# Reading a Nanobody Interface, One Swap at a Time

Two chains share the stage: a bacterial protein adenylyltransferase, an enzyme of the kind that attaches AMP to other proteins, and a nanobody placed against it.

Target, which may be one domain of the full protein: MRYIDQLIADFKKILKDNKKILAEKLAEILDNVNYLHPFREGNGRTQREFLRLLALEKGLTLNLNPPDNESVYERYMKGTIESDVKTLTELIFELINRNEK

Starting nanobody: QVQLQESGGGLVQAGGSLRLSCAASGNPISNYAIGWYRQAPGKEREFVAAIFRSGNTLYADSVKGRFTISRDNAKNTVYLQMNSLKPEDTAVYYCASLDNDYWGQGTQVTVSS

Folding the sequences together gives this model.
Amino acid sequence: MRYIDQLIADFKKILKDNKKILAEKLAEILDNVNYLHPFREGNGRTQREFLRLLALEKGLTLNLNPPDNESVYERYMKGTIESDVKTLTELIFELINRNEK
Amino acid sequence: QVQLQESGGGLVQAGGSLRLSCAASGNPISNYAIGWYRQAPGKEREFVAAIFRSGNTLYADSVKGRFTISRDNAKNTVYLQMNSLKPEDTAVYYCASLDNDYWGQGTQVTVSS
Repeated sequence: MRYIDQLIADFKKILKDNKKILAEKLAEILDNVNYLHPFREGNGRTQREFLRLLALEKGLTLNLNPPDNESVYERYMKGTIESDVKTLTELIFELINRNEK
Repeated sequence: QVQLQESGGGLVQAGGSLRLSCAASGNPISNYAIGWYRQAPGKEREFVAAIFRSGNTLYADSVKGRFTISRDNAKNTVYLQMNSLKPEDTAVYYCASLDNDYWGQGTQVTVSS
């Protein structure tokens, strides 16, 4: 059994009101998917779509490449490249709280 | 719909310098966040440097202070200035959009000791 499969299973058990825990798990999933499949054609779009669908399962909107905010994309890329799960968690948490408006 | 072509690779002695070019055609380079990646034999491709549409830059720790990425919109080209080269920098260098949709063919850089 792959570790990523366990992370996804754990994510599905988290209650939708626990946004910080959801953000932490989403960041872990992103970091682990990047580690396993670095830098192939279209990989970034596939990762973002996968995370978007996971967040949507919890009723949350997550866009890591919004057309009107380059700084979001820059933080996402920096966090991904550096494998900085803490920074990714903070970014994801900001995005899922902001997008509920 | 951008085509990317690297140039400027070659053989250089340790401590030397080399400038790689990533020329774009089909669309303005300024529409894309552009990165340089490298792959040494038997290793996975790794990130080297990026320049975002904003002009902000990002570097891998292994190249900070030695490599400089820049963009010249008039020439539709992104550059990677590589100074203080080490044998460990030997690799095929690729330029690509950071979303990984568009890749060049790669240029070989060989740093001899």

Residue numbers simply count along each chain as shown, so the nanobody's do not follow an antibody numbering scheme.

## The site

On the target, the site combines a helical stretch running from Glu70 to Ile81 with a neighbouring segment that includes Phe39, Glu41 and Arg45. The nanobody's CDR2 lies along the helical stretch. There Phe52 packs on Tyr73, Glu74 and Met77, Arg53 forms a salt bridge with Glu70, Ser54 and Asn56 hydrogen-bond to Glu74, and Leu58 rests on Lys78. From CDR3, Leu98 packs on Tyr73, Asn100 on Glu41, and Asp101 pairs with Arg45. The framework residues Tyr37 and Phe47 both touch Phe39, and Phe47 also reaches Ile81.

Everything here, structures and outcomes alike, is computed from predicted models of the interface; nothing has been measured. Each variant is compared with the parent, the best design so far, and replaces it only if it is predicted to bind better. At each swap, pause and guess.

## CDR2 along the helix

The first swap is Phe52 to Asn, in the middle of CDR2. In the parent, this ring covers the target's Tyr73, Glu74 and Met77. The variant is a far poorer predicted binder, and the parent stays. The model no longer settles on a trustworthy placement, so there are no new contacts to read. A likely reason is that Asn is small and polar, a weak replacement for a ring against Tyr73 and Met77.

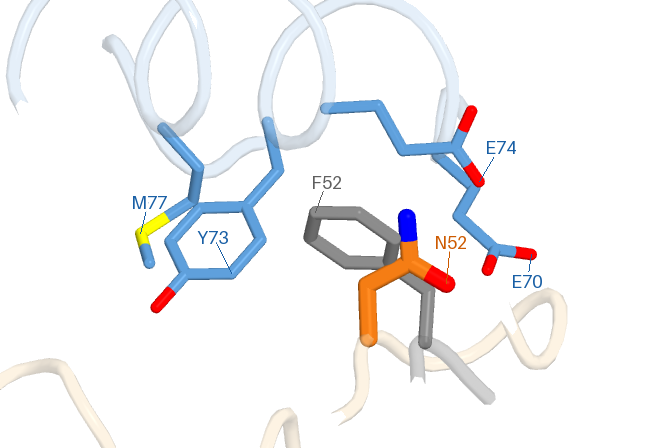
Phe52 to Asn, with the old side chain in gray, the new one in orange and the target's Glu70, Tyr73, Glu74 and Met77 in blue. The close-ups each come from a single predicted structure, whose polar contacts are dashed; the text goes by what most predictions agree on, which may be fewer bonds.

Next comes Asn56 to Tyr, near the end of CDR2. Asn56 hydrogen-bonds to the target's Glu74 and packs against it. With Tyr there, the design is a much poorer predicted binder, and again no reliable pose emerges. Tyr can also hydrogen-bond, so polarity alone is not the issue; its greater bulk may be.

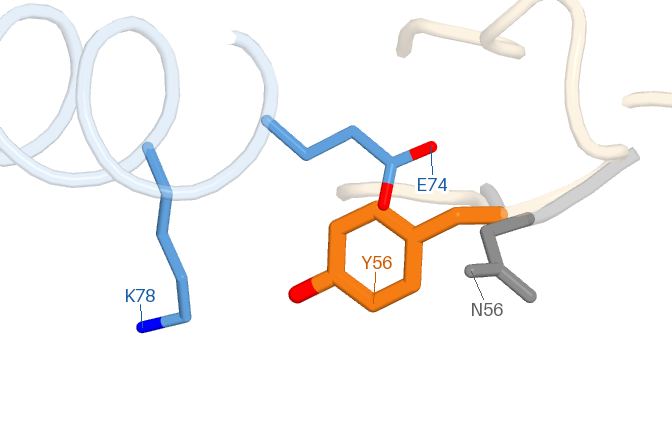
Asn56 to Tyr, shown with the target's Glu74 and Lys78.

Back at position 52, the swap is Phe52 to Leu, which keeps the side chain greasy but removes the ring. The same three target residues are at stake. This variant, too, is a far poorer predicted binder, with no dependable arrangement. Since Leu is hydrophobic, the loss suggests that the size or aromatic character of Phe matters here, beyond its greasiness.

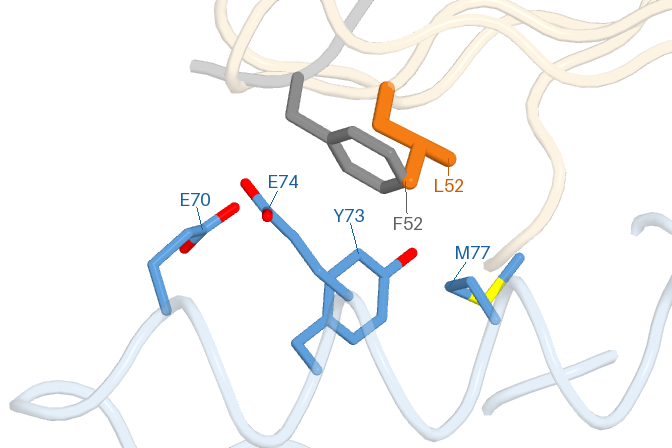
Phe52 to Leu, shown with the target's Glu70, Tyr73, Glu74 and Met77.

## CDR3, with CDR2 beside it

The swap moves to CDR3: Asp101 to Leu. Asp101 holds a salt bridge with the target's Arg45, which Leu cannot make. The variant is a better predicted binder and becomes the parent. Leu101 packs on the target's Tyr35, and its backbone hydrogen-bonds with that of Gly42. Nearby, the binder's Asp99 gains a backbone hydrogen bond with Gly44 and packs on Tyr73, while Tyr37 lets go of Phe39. These new contacts may outweigh the lost charge pair, though the model does not show which of them matters most.

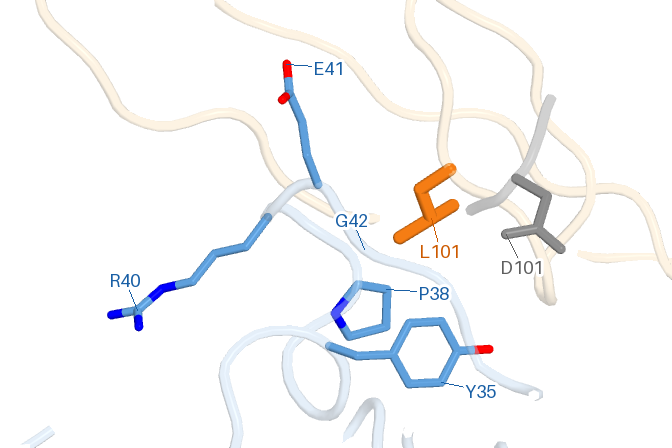
Asp101 to Leu, with the old binder laid onto the new pose, beside the target's Tyr35, Pro38, Arg40, Glu41 and Gly42.

Phe52 to Leu now returns, on the parent that carries Leu101. Phe52 still packs on Tyr73, Glu74 and Met77. The outcome is a far poorer predicted binder, once more without a credible pose. The changed CDR3 does not make up for the missing ring.

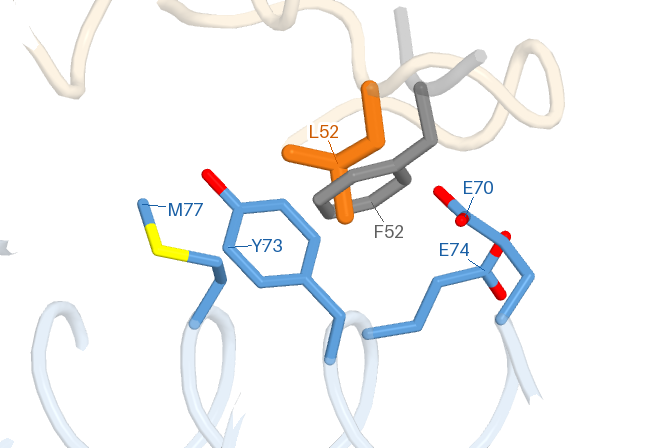
Phe52 to Leu on the new parent, shown with the target's Glu70, Tyr73, Glu74 and Met77.

Asp99 to Ile is next, in CDR3. In this parent, Asp99 is busy: it forms a salt bridge with the target's Arg48, hydrogen-bonds to Tyr73 and packs on it, and its backbone bonds with Gly44's. The Ile variant is a far poorer predicted binder, and its placement cannot be trusted. Ile has no charge to offer Arg48, which probably counts heavily.

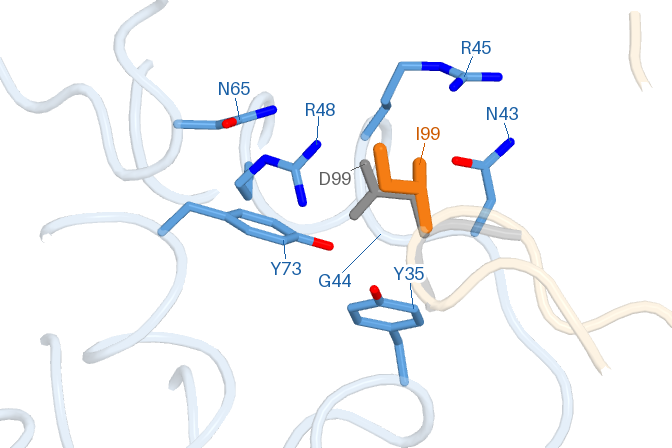
Asp99 to Ile, with the variant laid onto the earlier design's pose, near the target's Gly44, Arg45, Arg48 and Tyr73.

Asp99 to Val puts a smaller greasy side chain in the same place, with the same partners at risk. It is also a much poorer predicted binder, and no firm pose survives. Val, like Ile, is uncharged, so the same inference holds.

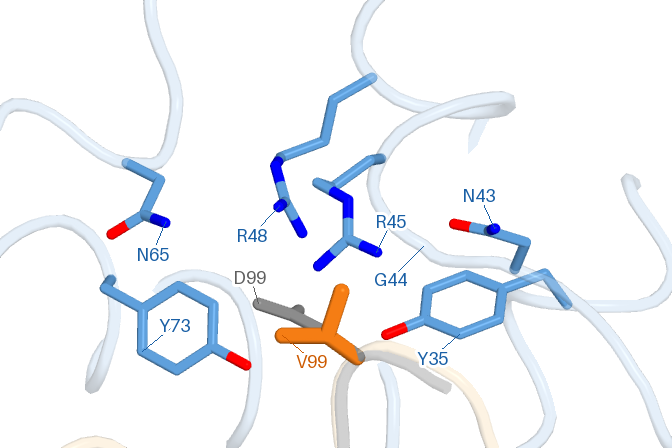
Asp99 to Val, with the variant laid onto the earlier design's pose, near the target's Gly44, Arg45, Arg48 and Tyr73.

Now Leu101 to Trp, at the CDR3 position that packs on Tyr35 and shares a backbone bond with Gly42. The variant is a far poorer predicted binder, though this time there are contacts to examine. Trp101 packs on Phe39 instead, Tyr37 touches Phe39 again, and Asn100 picks up hydrogen bonds with Gly42 and Arg45. Meanwhile, Asp99 loses its bonds to Gly44 and Tyr73. The large Trp may be forcing CDR3 into a less favourable arrangement.

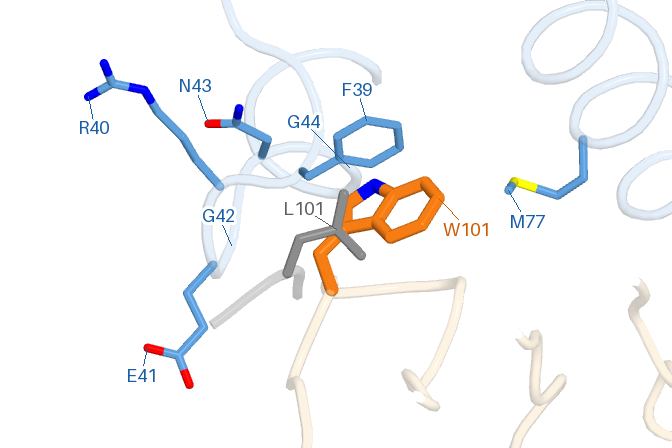
Leu101 to Trp, shown with the target's Phe39, Arg40, Glu41, Gly42, Asn43, Gly44 and Met77.

Asp99 to Leu follows. Leu is closer to Asp in overall shape than the branched Ile and Val, but it has no charge. It is a far poorer predicted binder, again with no convincing pose. With three greasy replacements behaving alike, the missing negative charge opposite Arg48 is the simplest explanation.

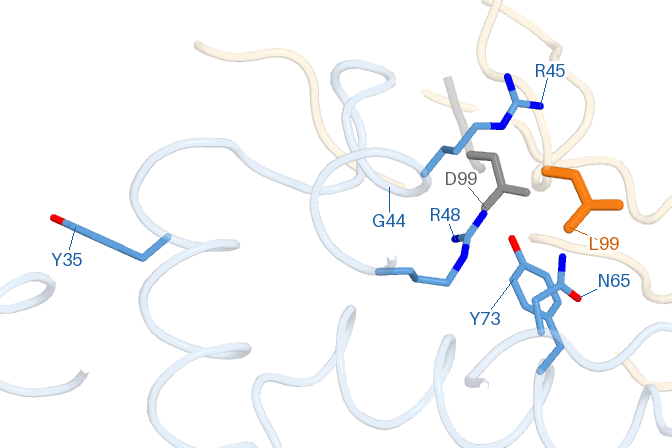
Asp99 to Leu, shown with the target's Tyr35, Gly44, Arg45, Arg48, Asn65 and Tyr73.

## Around Met77 and Lys78

Phe52 to Val places a small hydrophobic residue where the ring meets Tyr73, Glu74 and Met77. The result is a far poorer predicted binder, and the model finds no secure arrangement. Val is smaller than Leu and equally ringless, which fits the idea that this spot needs a large aromatic surface.

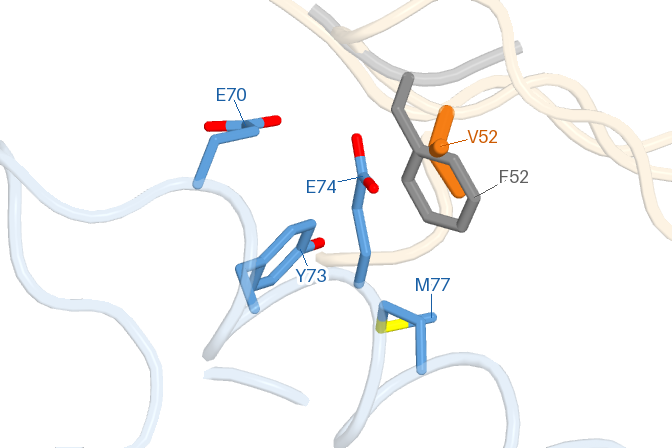
Phe52 to Val, shown with the target's Glu70, Tyr73, Glu74 and Met77.

The next swap is Leu58 to Phe, at the far end of CDR2, where Leu58 packs on Lys78 alone. This variant is a better predicted binder and takes over as the parent. Phe58 covers Lys78, Ile81 and Glu82, and Phe52 now reaches Lys78 as well. The larger side chain probably helps by spreading over more of the helix.

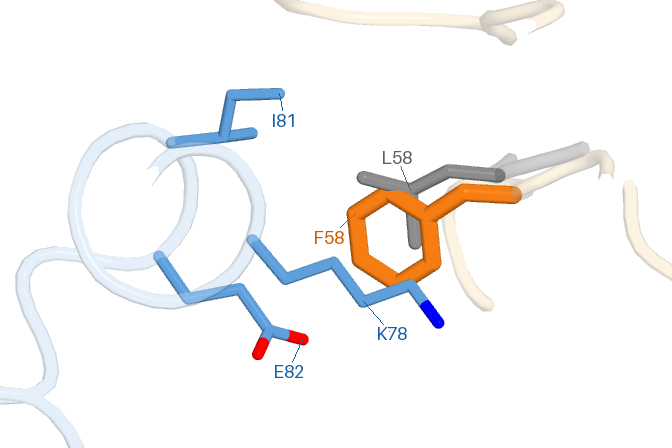
Leu58 to Phe, shown with the target's Lys78, Ile81 and Glu82.

In CDR3, Leu98 to Val trims a side chain that packs on the target's Met77 in this parent. It is a small change on paper, yet the variant is a far poorer predicted binder with no reliable pose. Val is shorter and may not fill the space against Met77, although so large a drop is more than that one contact explains.

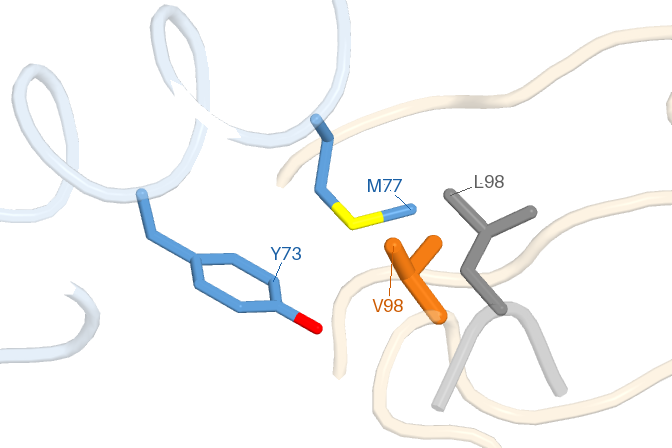
Leu98 to Val, shown with the target's Tyr73 and Met77.

Phe58 to Glu trades the new ring for a negative charge, with Lys78, Ile81 and Glu82 around it. The variant is a far poorer predicted binder. Glu58 still packs on Lys78, but it loses Ile81 and sits close to Glu82, which carries the same charge. Repulsion and the lost greasy contact both plausibly contribute.

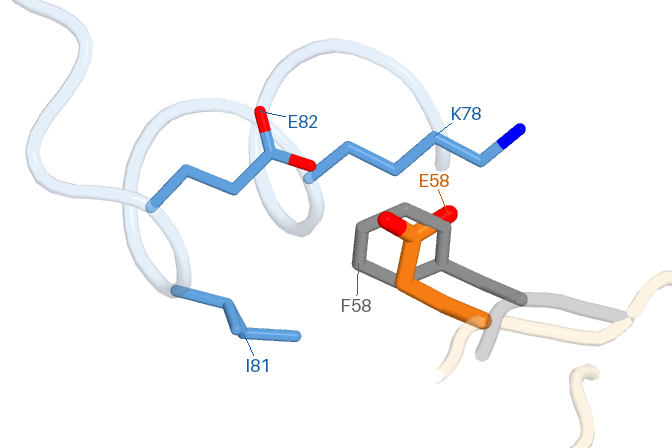
Phe58 to Glu, shown with the target's Lys78, Ile81 and Glu82.

Phe52 to Gly removes the side chain altogether. In this parent, Phe52 packs on Tyr73, Glu74, Met77 and Lys78. Without it, the design is a far poorer predicted binder and has no trustworthy pose, as expected if the ring's surface anchors CDR2.

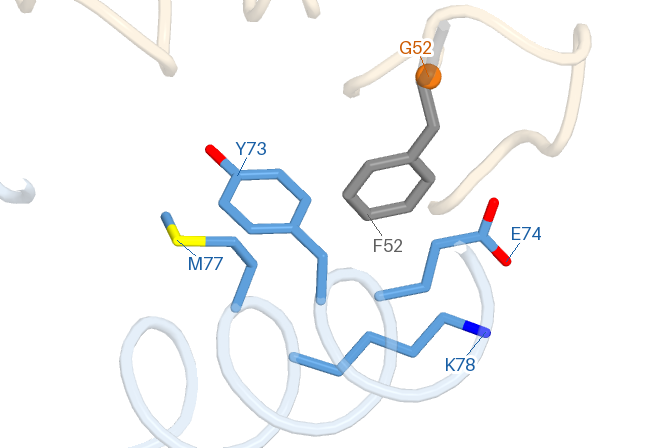
Phe52 to Gly, with the variant laid onto the earlier design's pose, near the target's Tyr73, Glu74, Met77 and Lys78.

## Both loops on the target

Leu101 to Tyr brings another aromatic residue to CDR3. Leu101 now packs on the target's Glu41 and keeps its backbone bond with Gly42. The variant is a poorer predicted binder, though the drop is smaller than with Trp. Tyr101 packs on Phe39 and Arg40, Tyr37 rejoins Phe39, and the Gly42 bond is gone. As with Trp, a bulky ring seems to draw this position away from Gly42.

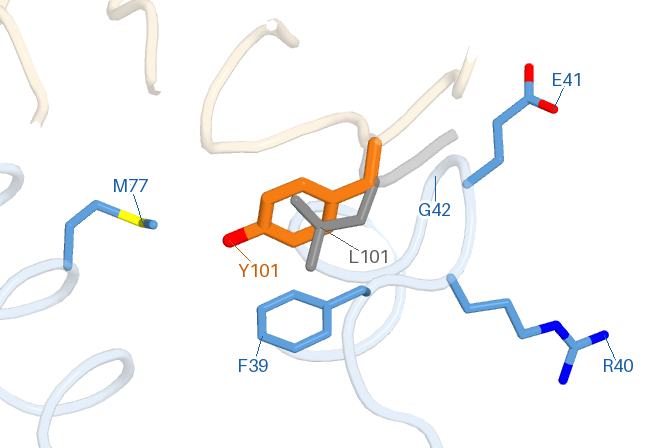
Leu101 to Tyr, shown with the target's Phe39, Arg40, Glu41, Gly42 and Met77.

Phe52 to Asn comes back, this time with Phe58 and Leu101 in place. The ring again covers Tyr73, Glu74, Met77 and Lys78. The variant is a far poorer predicted binder, and its pose is not credible. The improved surroundings do not rescue a small polar residue here.

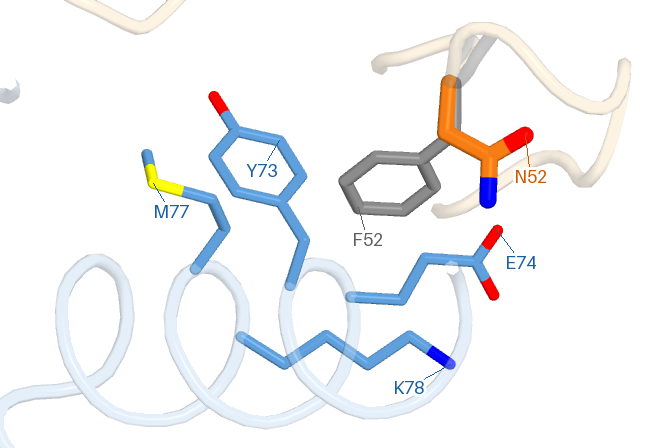
Phe52 to Asn on the later parent, with the variant laid onto the earlier design's pose, near the target's Tyr73, Glu74, Met77 and Lys78.

Asn100 to Phe swaps a CDR3 residue that makes only slight contact with the target's Gly42 and Asn43. The variant is about as good a predicted binder as the parent, so the parent stays. Phe100 packs on Asn43 and Arg45, but the contacts do not show why this extra packing brings no gain.

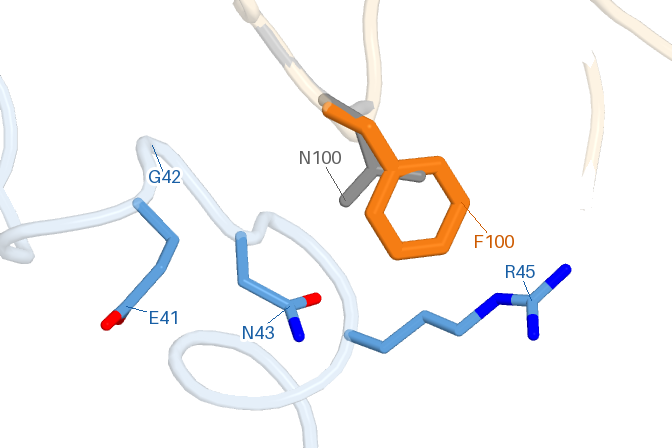
Asn100 to Phe, shown with the target's Glu41, Gly42, Asn43 and Arg45.

The best design therefore carries two swaps, Asp101 to Leu and Leu58 to Phe. It is a far better predicted binder than the start, with moderate confidence in its modelled interface.

Final nanobody: QVQLQESGGGLVQAGGSLRLSCAASGNPISNYAIGWYRQAPGKEREFVAAIFRSGNTFYADSVKGRFTISRDNAKNTVYLQMNSLKPEDTAVYYCASLDNLYWGQGTQVTVSS

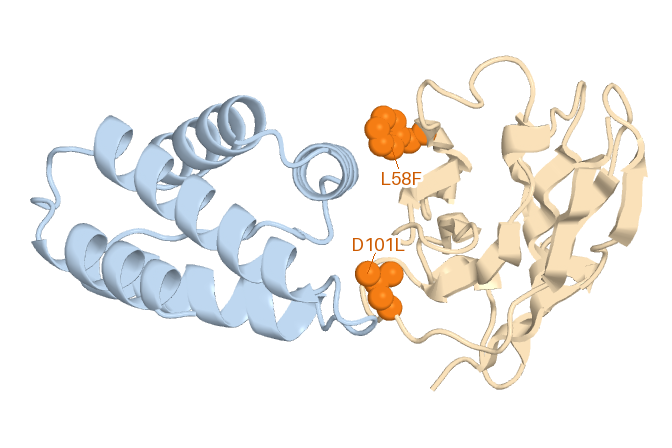
The whole final complex, with the target in pale blue, the binder in pale orange and the side chains that differ from the start as orange spheres.

## What this target wants from a binder

The predictions favor a large aromatic residue at binder position 52, set against Tyr73, Glu74, Met77 and Lys78. Asn, Leu, Val and Gly all fall far short; Tyr and Trp remain untested. Position 58 also favors a broad hydrophobic side chain: Phe beats Leu, while Glu suffers near the target's Glu82.

Position 99 calls for a negative charge facing Arg48, and greasy substitutes are best avoided. Position 98 favors Leu over Val, and position 56 favors Asn over the bulkier Tyr, each on the evidence of a single swap. At position 101, mid-sized Leu does better than Asp, Tyr or Trp, but why it beats Asp is uncertain. Position 100 looks more forgiving, since Asn and Phe come out level.

Arg53, paired with Glu70, and Ser54, bonded to Glu74, are never varied. Their contacts suit the chemistry of the site and are sensible to keep, but their importance is still a guess.